# Designing a minibinder against a Type VI secretion protein

Our target was a Type VI secretion protein from Pseudomonadota: MLCGSLHAANQRVETMGRKSVSLALSLSLSALTLSGLWLSSARADTGTQYSAQDKLRNWALSHCLAKAYGTETAAGRDASITASIALEHSKASAESMQKLDAMVDKYLRRSYSGPVQGQFKTKKCLDLYTSAELKTLSKNIVARDR

We started from this minibinder: MKERLSKEERKKAIEEAKKLLAALVQNEDVKKEAKEHIEKYGENLLQYGNPSQIFEFNLLRKELRKKLAEE

In silico complex, binder last:
Amino acid sequence: MLCGSLHAANQRVETMGRKSVSLALSLSLSALTLSGLWLSSARADTGTQYSAQDKLRNWALSHCLAKAYGTETAAGRDASITASIALEHSKASAESMQKLDAMVDKYLRRSYSGPVQGQFKTKKCLDLYTSAELKTLSKNIVARDR
Amino acid sequence: MKERLSKEERKKAIEEAKKLLAALVQNEDVKKEAKEHIEKYGENLLQYGNPSQIFEFNLLRKELRKKLAEE
């Protein structure tokens, strides 16, 4: 895991420091600094913390964009990677994720029109992401698949 | 070098993975076969699959890893 690698590197640097006579003073300053960061680990995630419901909504958006652009494009491939990571870290059941997938397909099948010609693929995915329908489904999945 | 599989070959690999997952709990030989199947087809599916294939494979792989870890 990336967090484990960073922690291991930081711990080795500190443990490779001199362990003898000056440890008491060095530990008091360095340990407090690192302990402060460690004690905030629930908030030390990437600076963006998503609720379990929002993680599912983020998966739905990323998966929608991957389908909309196709994995042969750079944008679709990038979105697919994000969707795969979110799925790997989700506690949602396979059945629940299949319901989310069906909703993604529903929004991609919508017909859009406007004064500017286009396929509106991004708009379809944004409408999914902000929909009350997705928010409700995601909330129910979190309650069911804890 | 991993040769790109055809669309039909990728569909068949996903269906066989489903069968292996369903059988996994009952047979140690199925565990070895399931691991080998994921290794054989996994990179190709993740590299060349469409989003639906990648999604389905990731679900199957996640469940397989969970069942293997339970032992």

Every structure and binding outcome here was computed, and none was measured.

## The binder's third helix and its approach

Trial 1 swapped binder Ile54 to Phe, and predicted affinity fell. The isoleucine, in the third helix, had only grazed target Thr71, Arg77, Ser80 and Ser84. You might expect a larger side chain to close that gap, but the variant could not be placed reliably, so perhaps the ring was the wrong shape.

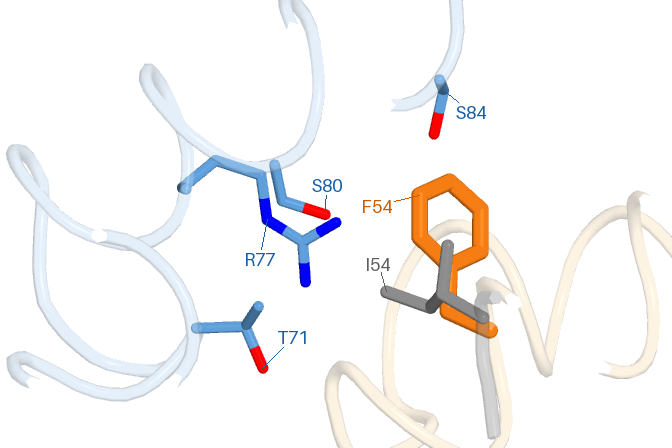
Ile54 to Phe on the earlier pose, with the old side chain gray, the new orange, and target Thr71, Arg77, Ser80 and Ser84 blue. Here and below, any dashes link polar atoms that lie close in one sampled model; some don't hold up in repeat predictions, and the text doesn't count them.

Trial 2 combined Leu46 to Phe, Gly49 to Asp and Leu59 to Phe. Predicted binding was far weaker. The backbones of binder Leu46 and Gly49 had hydrogen-bonded to target Arg77 and Thr71, respectively, while binder Leu59 rested against target Leu87, Ala94 and Met97. Losing glycine might have strained the loop, or a ring might have crowded the interface, but no trustworthy structure emerged to tell us.

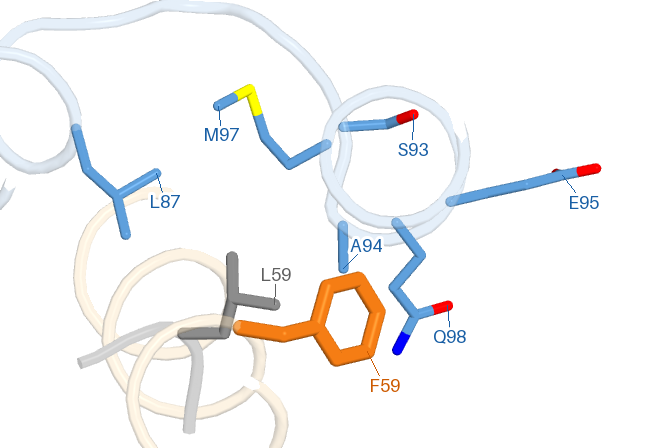
Leu59 to Phe on the earlier pose, beside target Leu87, Ala94 and Met97.

In trial 3, Leu46 to Ala, Phe55 to Leu and Lys62 to Phe reduced predicted binding. Binder Phe55 had nestled among target Trp59, His63, Leu87, Met97 and Asp101, and binder Lys62 had hydrogen-bonded to the target backbone at Leu87 and Ser90. Leucine offers less surface than a ring, and a phenylalanine side chain cannot donate those bonds. Either could have mattered, though the new pose was uncertain.

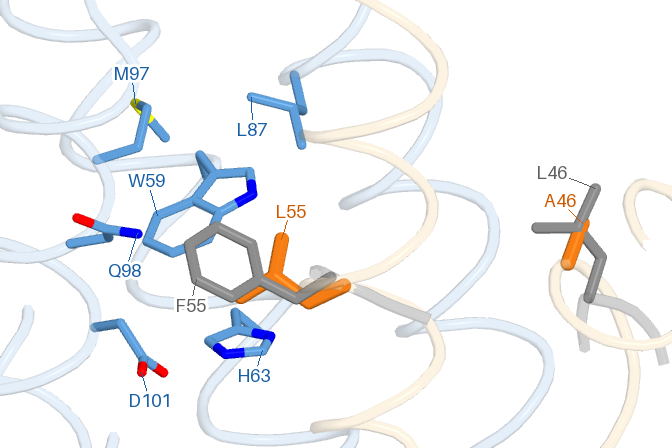
Phe55 to Leu and Leu46 to Ala on the earlier pose, with target Trp59, His63 and Met97.

Trial 4 brought Pro51 to Asp, Glu56 to Arg and Leu59 to Asn, and predicted affinity fell sharply. Binder Pro51 had leaned on target Ala66, Lys67 and Thr71, whereas Glu56 had no consistent partner. Polar groups thus replaced two nonpolar contacts, at 51 and 59. That was a plausible cause, although the variant's contacts remained unresolved.

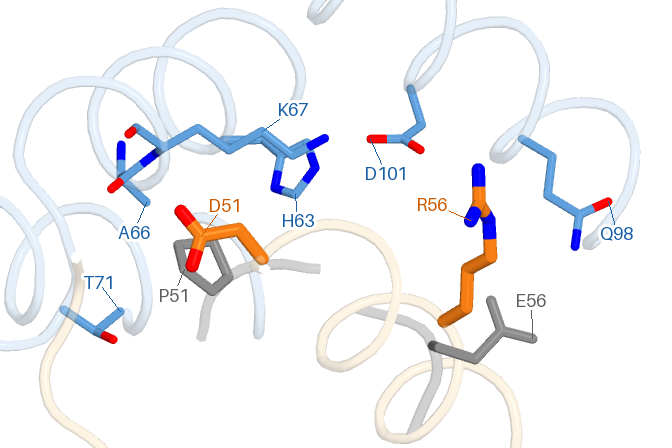
Pro51 to Asp and Glu56 to Arg on the earlier pose, with target Ala66, Lys67 and Gln98.

## The pocket around target Trp59 and His63

Trial 5 made a single swap, Phe55 to Gln, and predicted binding was weaker. A flexible amide replaced the ring that had met this pocket's aromatic and aliphatic side chains. No dependable pose remained, and lost hydrophobic packing seemed the likely reason.

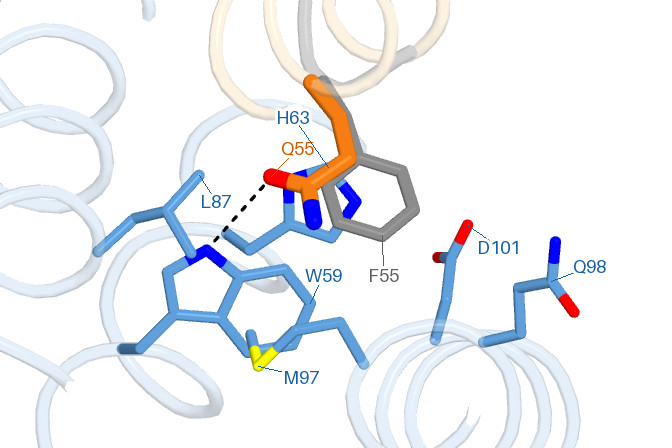
Phe55 to Gln among target Trp59, His63, Leu87 and Met97.

With Phe55 to Val in trial 6, predicted affinity fell steeply. Valine kept the position nonpolar, yet the binder found no clear seat on the target. Presumably this short, branched side chain could not span the pocket as the ring had.

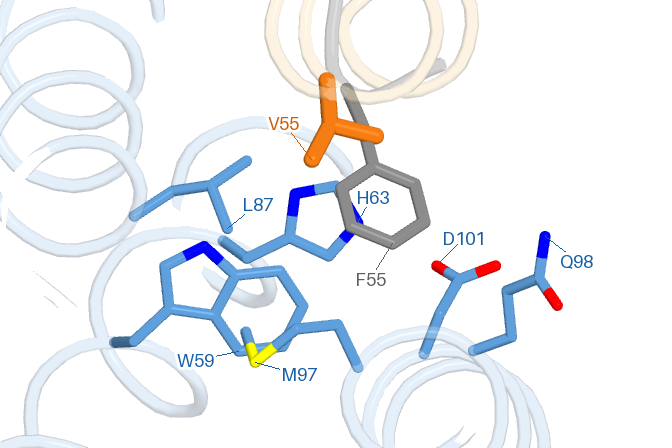
Phe55 to Val on the earlier pose, among target Trp59, His63, Leu87 and Met97.

Trial 7 joined Pro51 to Ser, Ile54 to Thr and Phe55 to Trp. Predicted binding was reduced, and the arrangement of the complex was left in doubt. Tryptophan may have been too large for the space phenylalanine occupied, but we could not separate its effect from those of the two polar swaps.

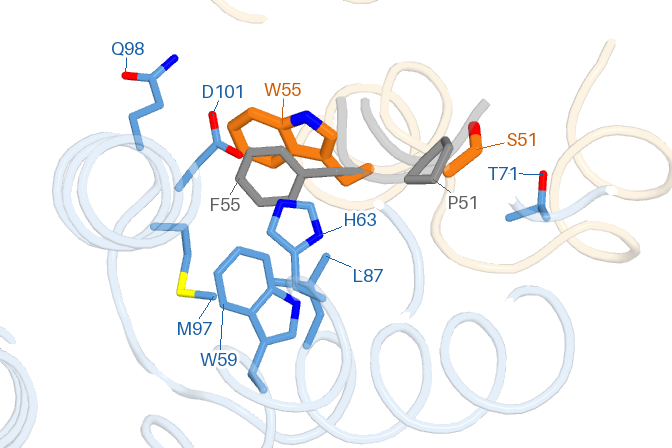
Phe55 to Trp and Pro51 to Ser, with target Trp59, His63 and Thr71.

## The patch at target Ala66 and Lys67

Trial 8 swapped Pro51 to Ala, and predicted affinity rose. Near the start of the binder's third helix, alanine kept the packing against target Ala66 and Lys67 but gave up that against Thr71. The contacts alone did not explain the gain; perhaps the backbone settled more comfortably without proline's ring. This became the best design so far, and Ala51 was carried forward.

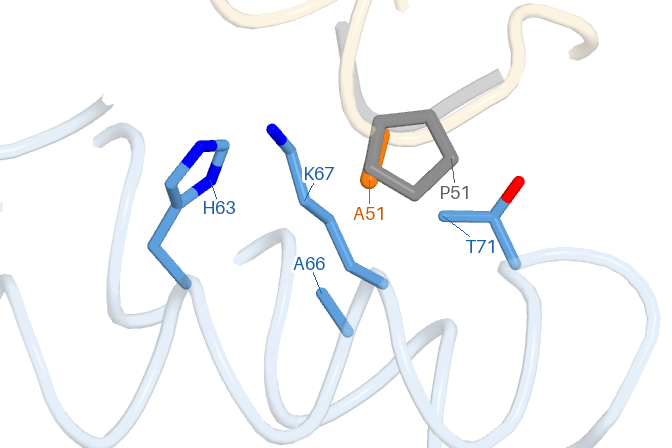
Pro51 to Ala beside target Ala66, Lys67 and Thr71.

From there, trial 9 took Ala51 to Ser, and predicted binding weakened. Serine still touched target Ala66 and Lys67, but the binder shifted. Its hydroxyl may have been costly to remove from water without a good partner. Alanine stayed.

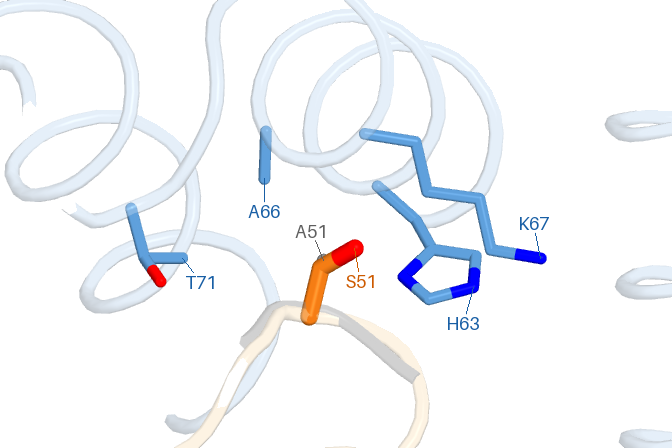
Ala51 to Ser beside target Ala66, Lys67 and Thr71.

## The central face of the binder's third helix

In trial 10, Gln47 to Glu, Ile54 to His and Phe55 to Tyr greatly reduced predicted binding. Binder Gln47 had held target Arg77 through a backbone hydrogen bond, which glutamate could in principle retain. Tyrosine's hydroxyl may have suited the Phe55 pocket poorly, or histidine may have fitted badly at 54. Without a credible pose, both remained guesses.

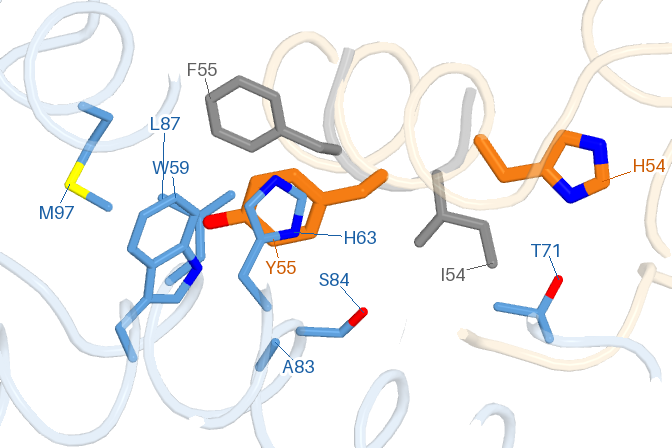
Phe55 to Tyr and Ile54 to His on the earlier pose, with target Trp59, His63 and Ser84.

Trial 11 combined Phe55 to Gln, Leu59 to Phe and Lys62 to Ser, and predicted binding was much weaker. All three binder positions had contacted target Leu87, and in the best design so far Leu59 also reached target Ala94, Met97 and Gln98. No convincing complex was modelled, probably because both the hydrophobic packing and the neighbouring hydrogen bonds were disturbed.

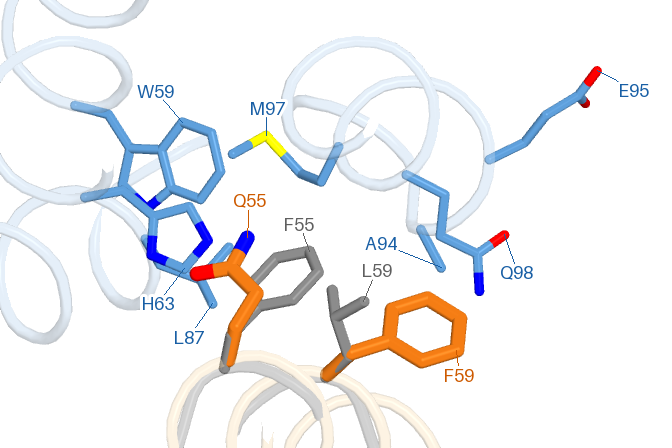
Phe55 to Gln and Leu59 to Phe on the earlier pose, with target Leu87, Ala94 and Met97.

Trial 12 revisited Ile54 to Phe, now alongside Ala51. Predicted affinity fell. Where isoleucine had made only glancing contact, the ring pressed against target Ser80 and Ser84. But notice what happened next door: the binder moved, and its Phe55 lost contact with target Leu87. The new packing apparently came at the expense of a more valuable fit.

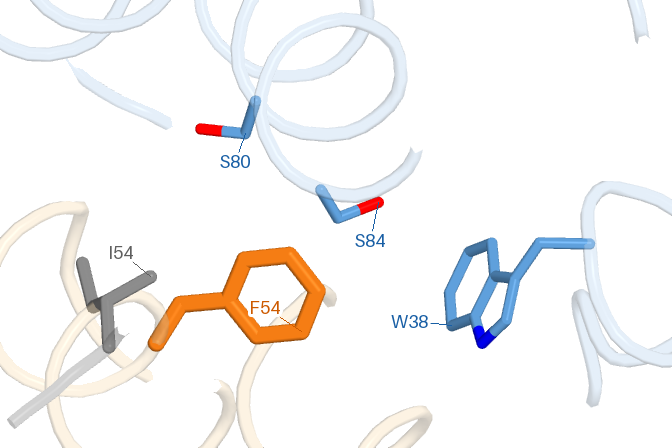
Ile54 to Phe near target Ser80 and Ser84, with the old binder laid onto the new pose.

## The edge along target Thr71 and Arg77

Trial 13, Gln47 to Lys, left predicted binding essentially unchanged. This residue in the binder's second helix kept its backbone hydrogen bond to target Arg77. A main-chain bond needs no particular side chain, which probably explained the tolerance. The swap was not kept.

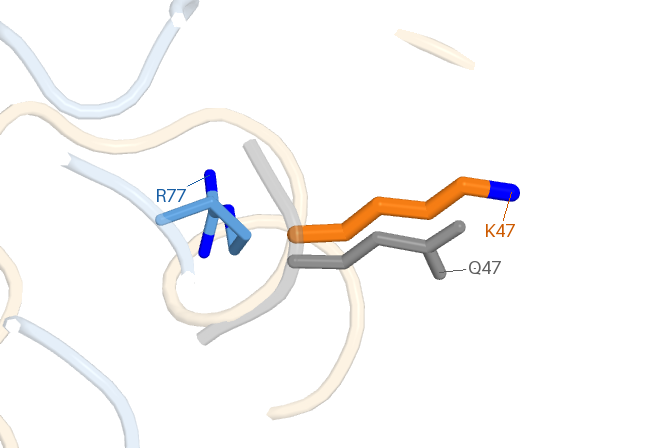
Gln47 to Lys beside target Arg77.

Trial 14 made the swaps Gln47 to Trp, Gly49 to Thr and Leu59 to Met, and predicted affinity fell a long way. Branched threonine might have resisted the loop shape that let binder Gly49 bond to target Thr71, while methionine might have fitted less snugly against target Leu87 and Ala94. The pose was unreliable, and no single swap could be blamed.

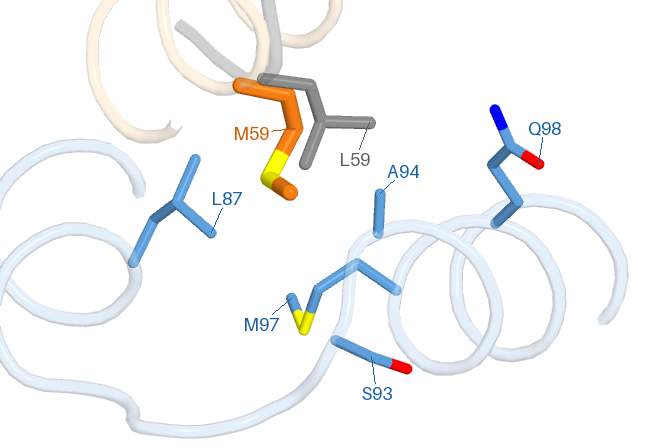
Leu59 to Met among target Leu87, Ala94, Met97 and Gln98.

After Asn50 to Leu in trial 15, predicted binding was far weaker. This binder loop residue had merely brushed target Thr71, so its contacts did not explain why the variant lacked a well-defined pose. Asparagine often caps the start of a helix, and it may have done so here.

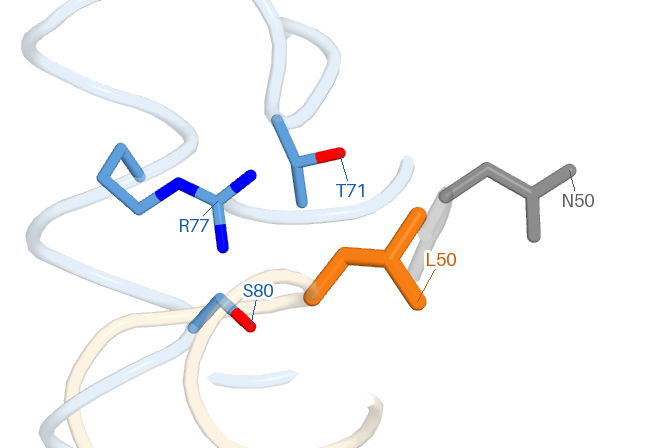
Asn50 to Leu on the earlier pose, near target Thr71, Arg77 and Ser80.

## The rim at target Glu88 and Gln98

Trial 16 combined Glu56 to Trp, Arg61 to His and Arg65 to Lys, and predicted binding was far stronger. Binder Glu56 had lacked a lasting contact, but tryptophan packed against target Gln98. Binder His61 gave up arginine's faint touch on target Glu88, while Lys65 preserved the salt bridge to that glutamate. Nearby, binder Lys62 gained packing against target Leu87. The broad tryptophan ring plausibly helped by burying more surface, but none of these swaps was tested alone. All three were kept.

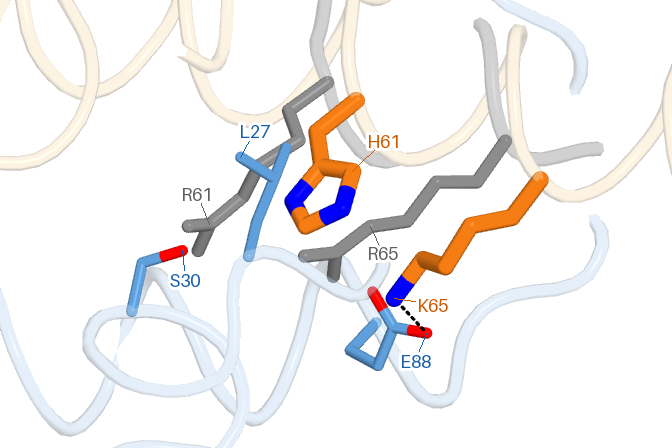
Arg65 to Lys and Arg61 to His near target Glu88, with the old binder laid onto the new pose.

## The interface as a whole

The best design overall carried Pro51 to Ala, Glu56 to Trp, Arg61 to His and Arg65 to Lys. Its interface was modelled with confidence, and its predicted binding was far stronger than the starting design's.

Here was its sequence: MKERLSKEERKKAIEEAKKLLAALVQNEDVKKEAKEHIEKYGENLLQYGNASQIFWFNLLHKELKKKLAEE

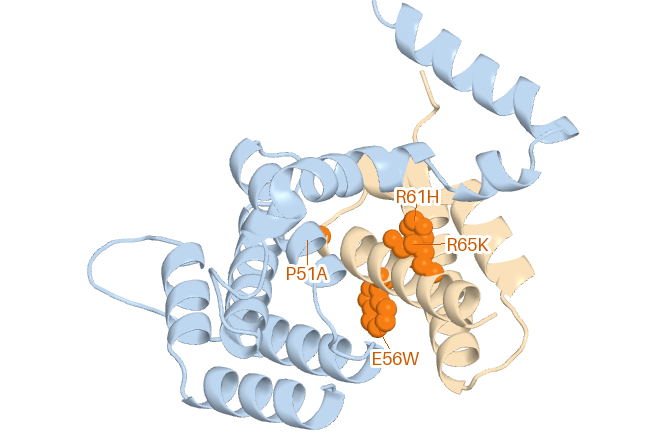
The whole final complex, with the target pale blue, the binder pale orange and the changed side chains as orange spheres.

So what did this target want? The predictions favored a helix with a closely fitted hydrophobic centre: binder Phe55 against target Trp59, His63, Leu87 and Met97, and binder Leu59 against target Leu87, Ala94 and Met97. They preferred small, nonpolar alanine at binder position 51 and, as a set, Trp56, His61 and Lys65.

Polar contacts framed that centre. Binder Asn58 hydrogen-bonded to target Ser84, Lys62 reached the backbone of target Ser90, and a positive charge at 65 paired with target Glu88. The binder's backbone at 46, 47 and 49 held target Arg77 and Thr71.

The predictions argued against replacing binder Phe55, or placing phenylalanine at 54, serine at 51 or leucine at 50. They also favored keeping Gly49, Leu59 and Lys62, though less certainly, since those were only ever swapped together with other residues.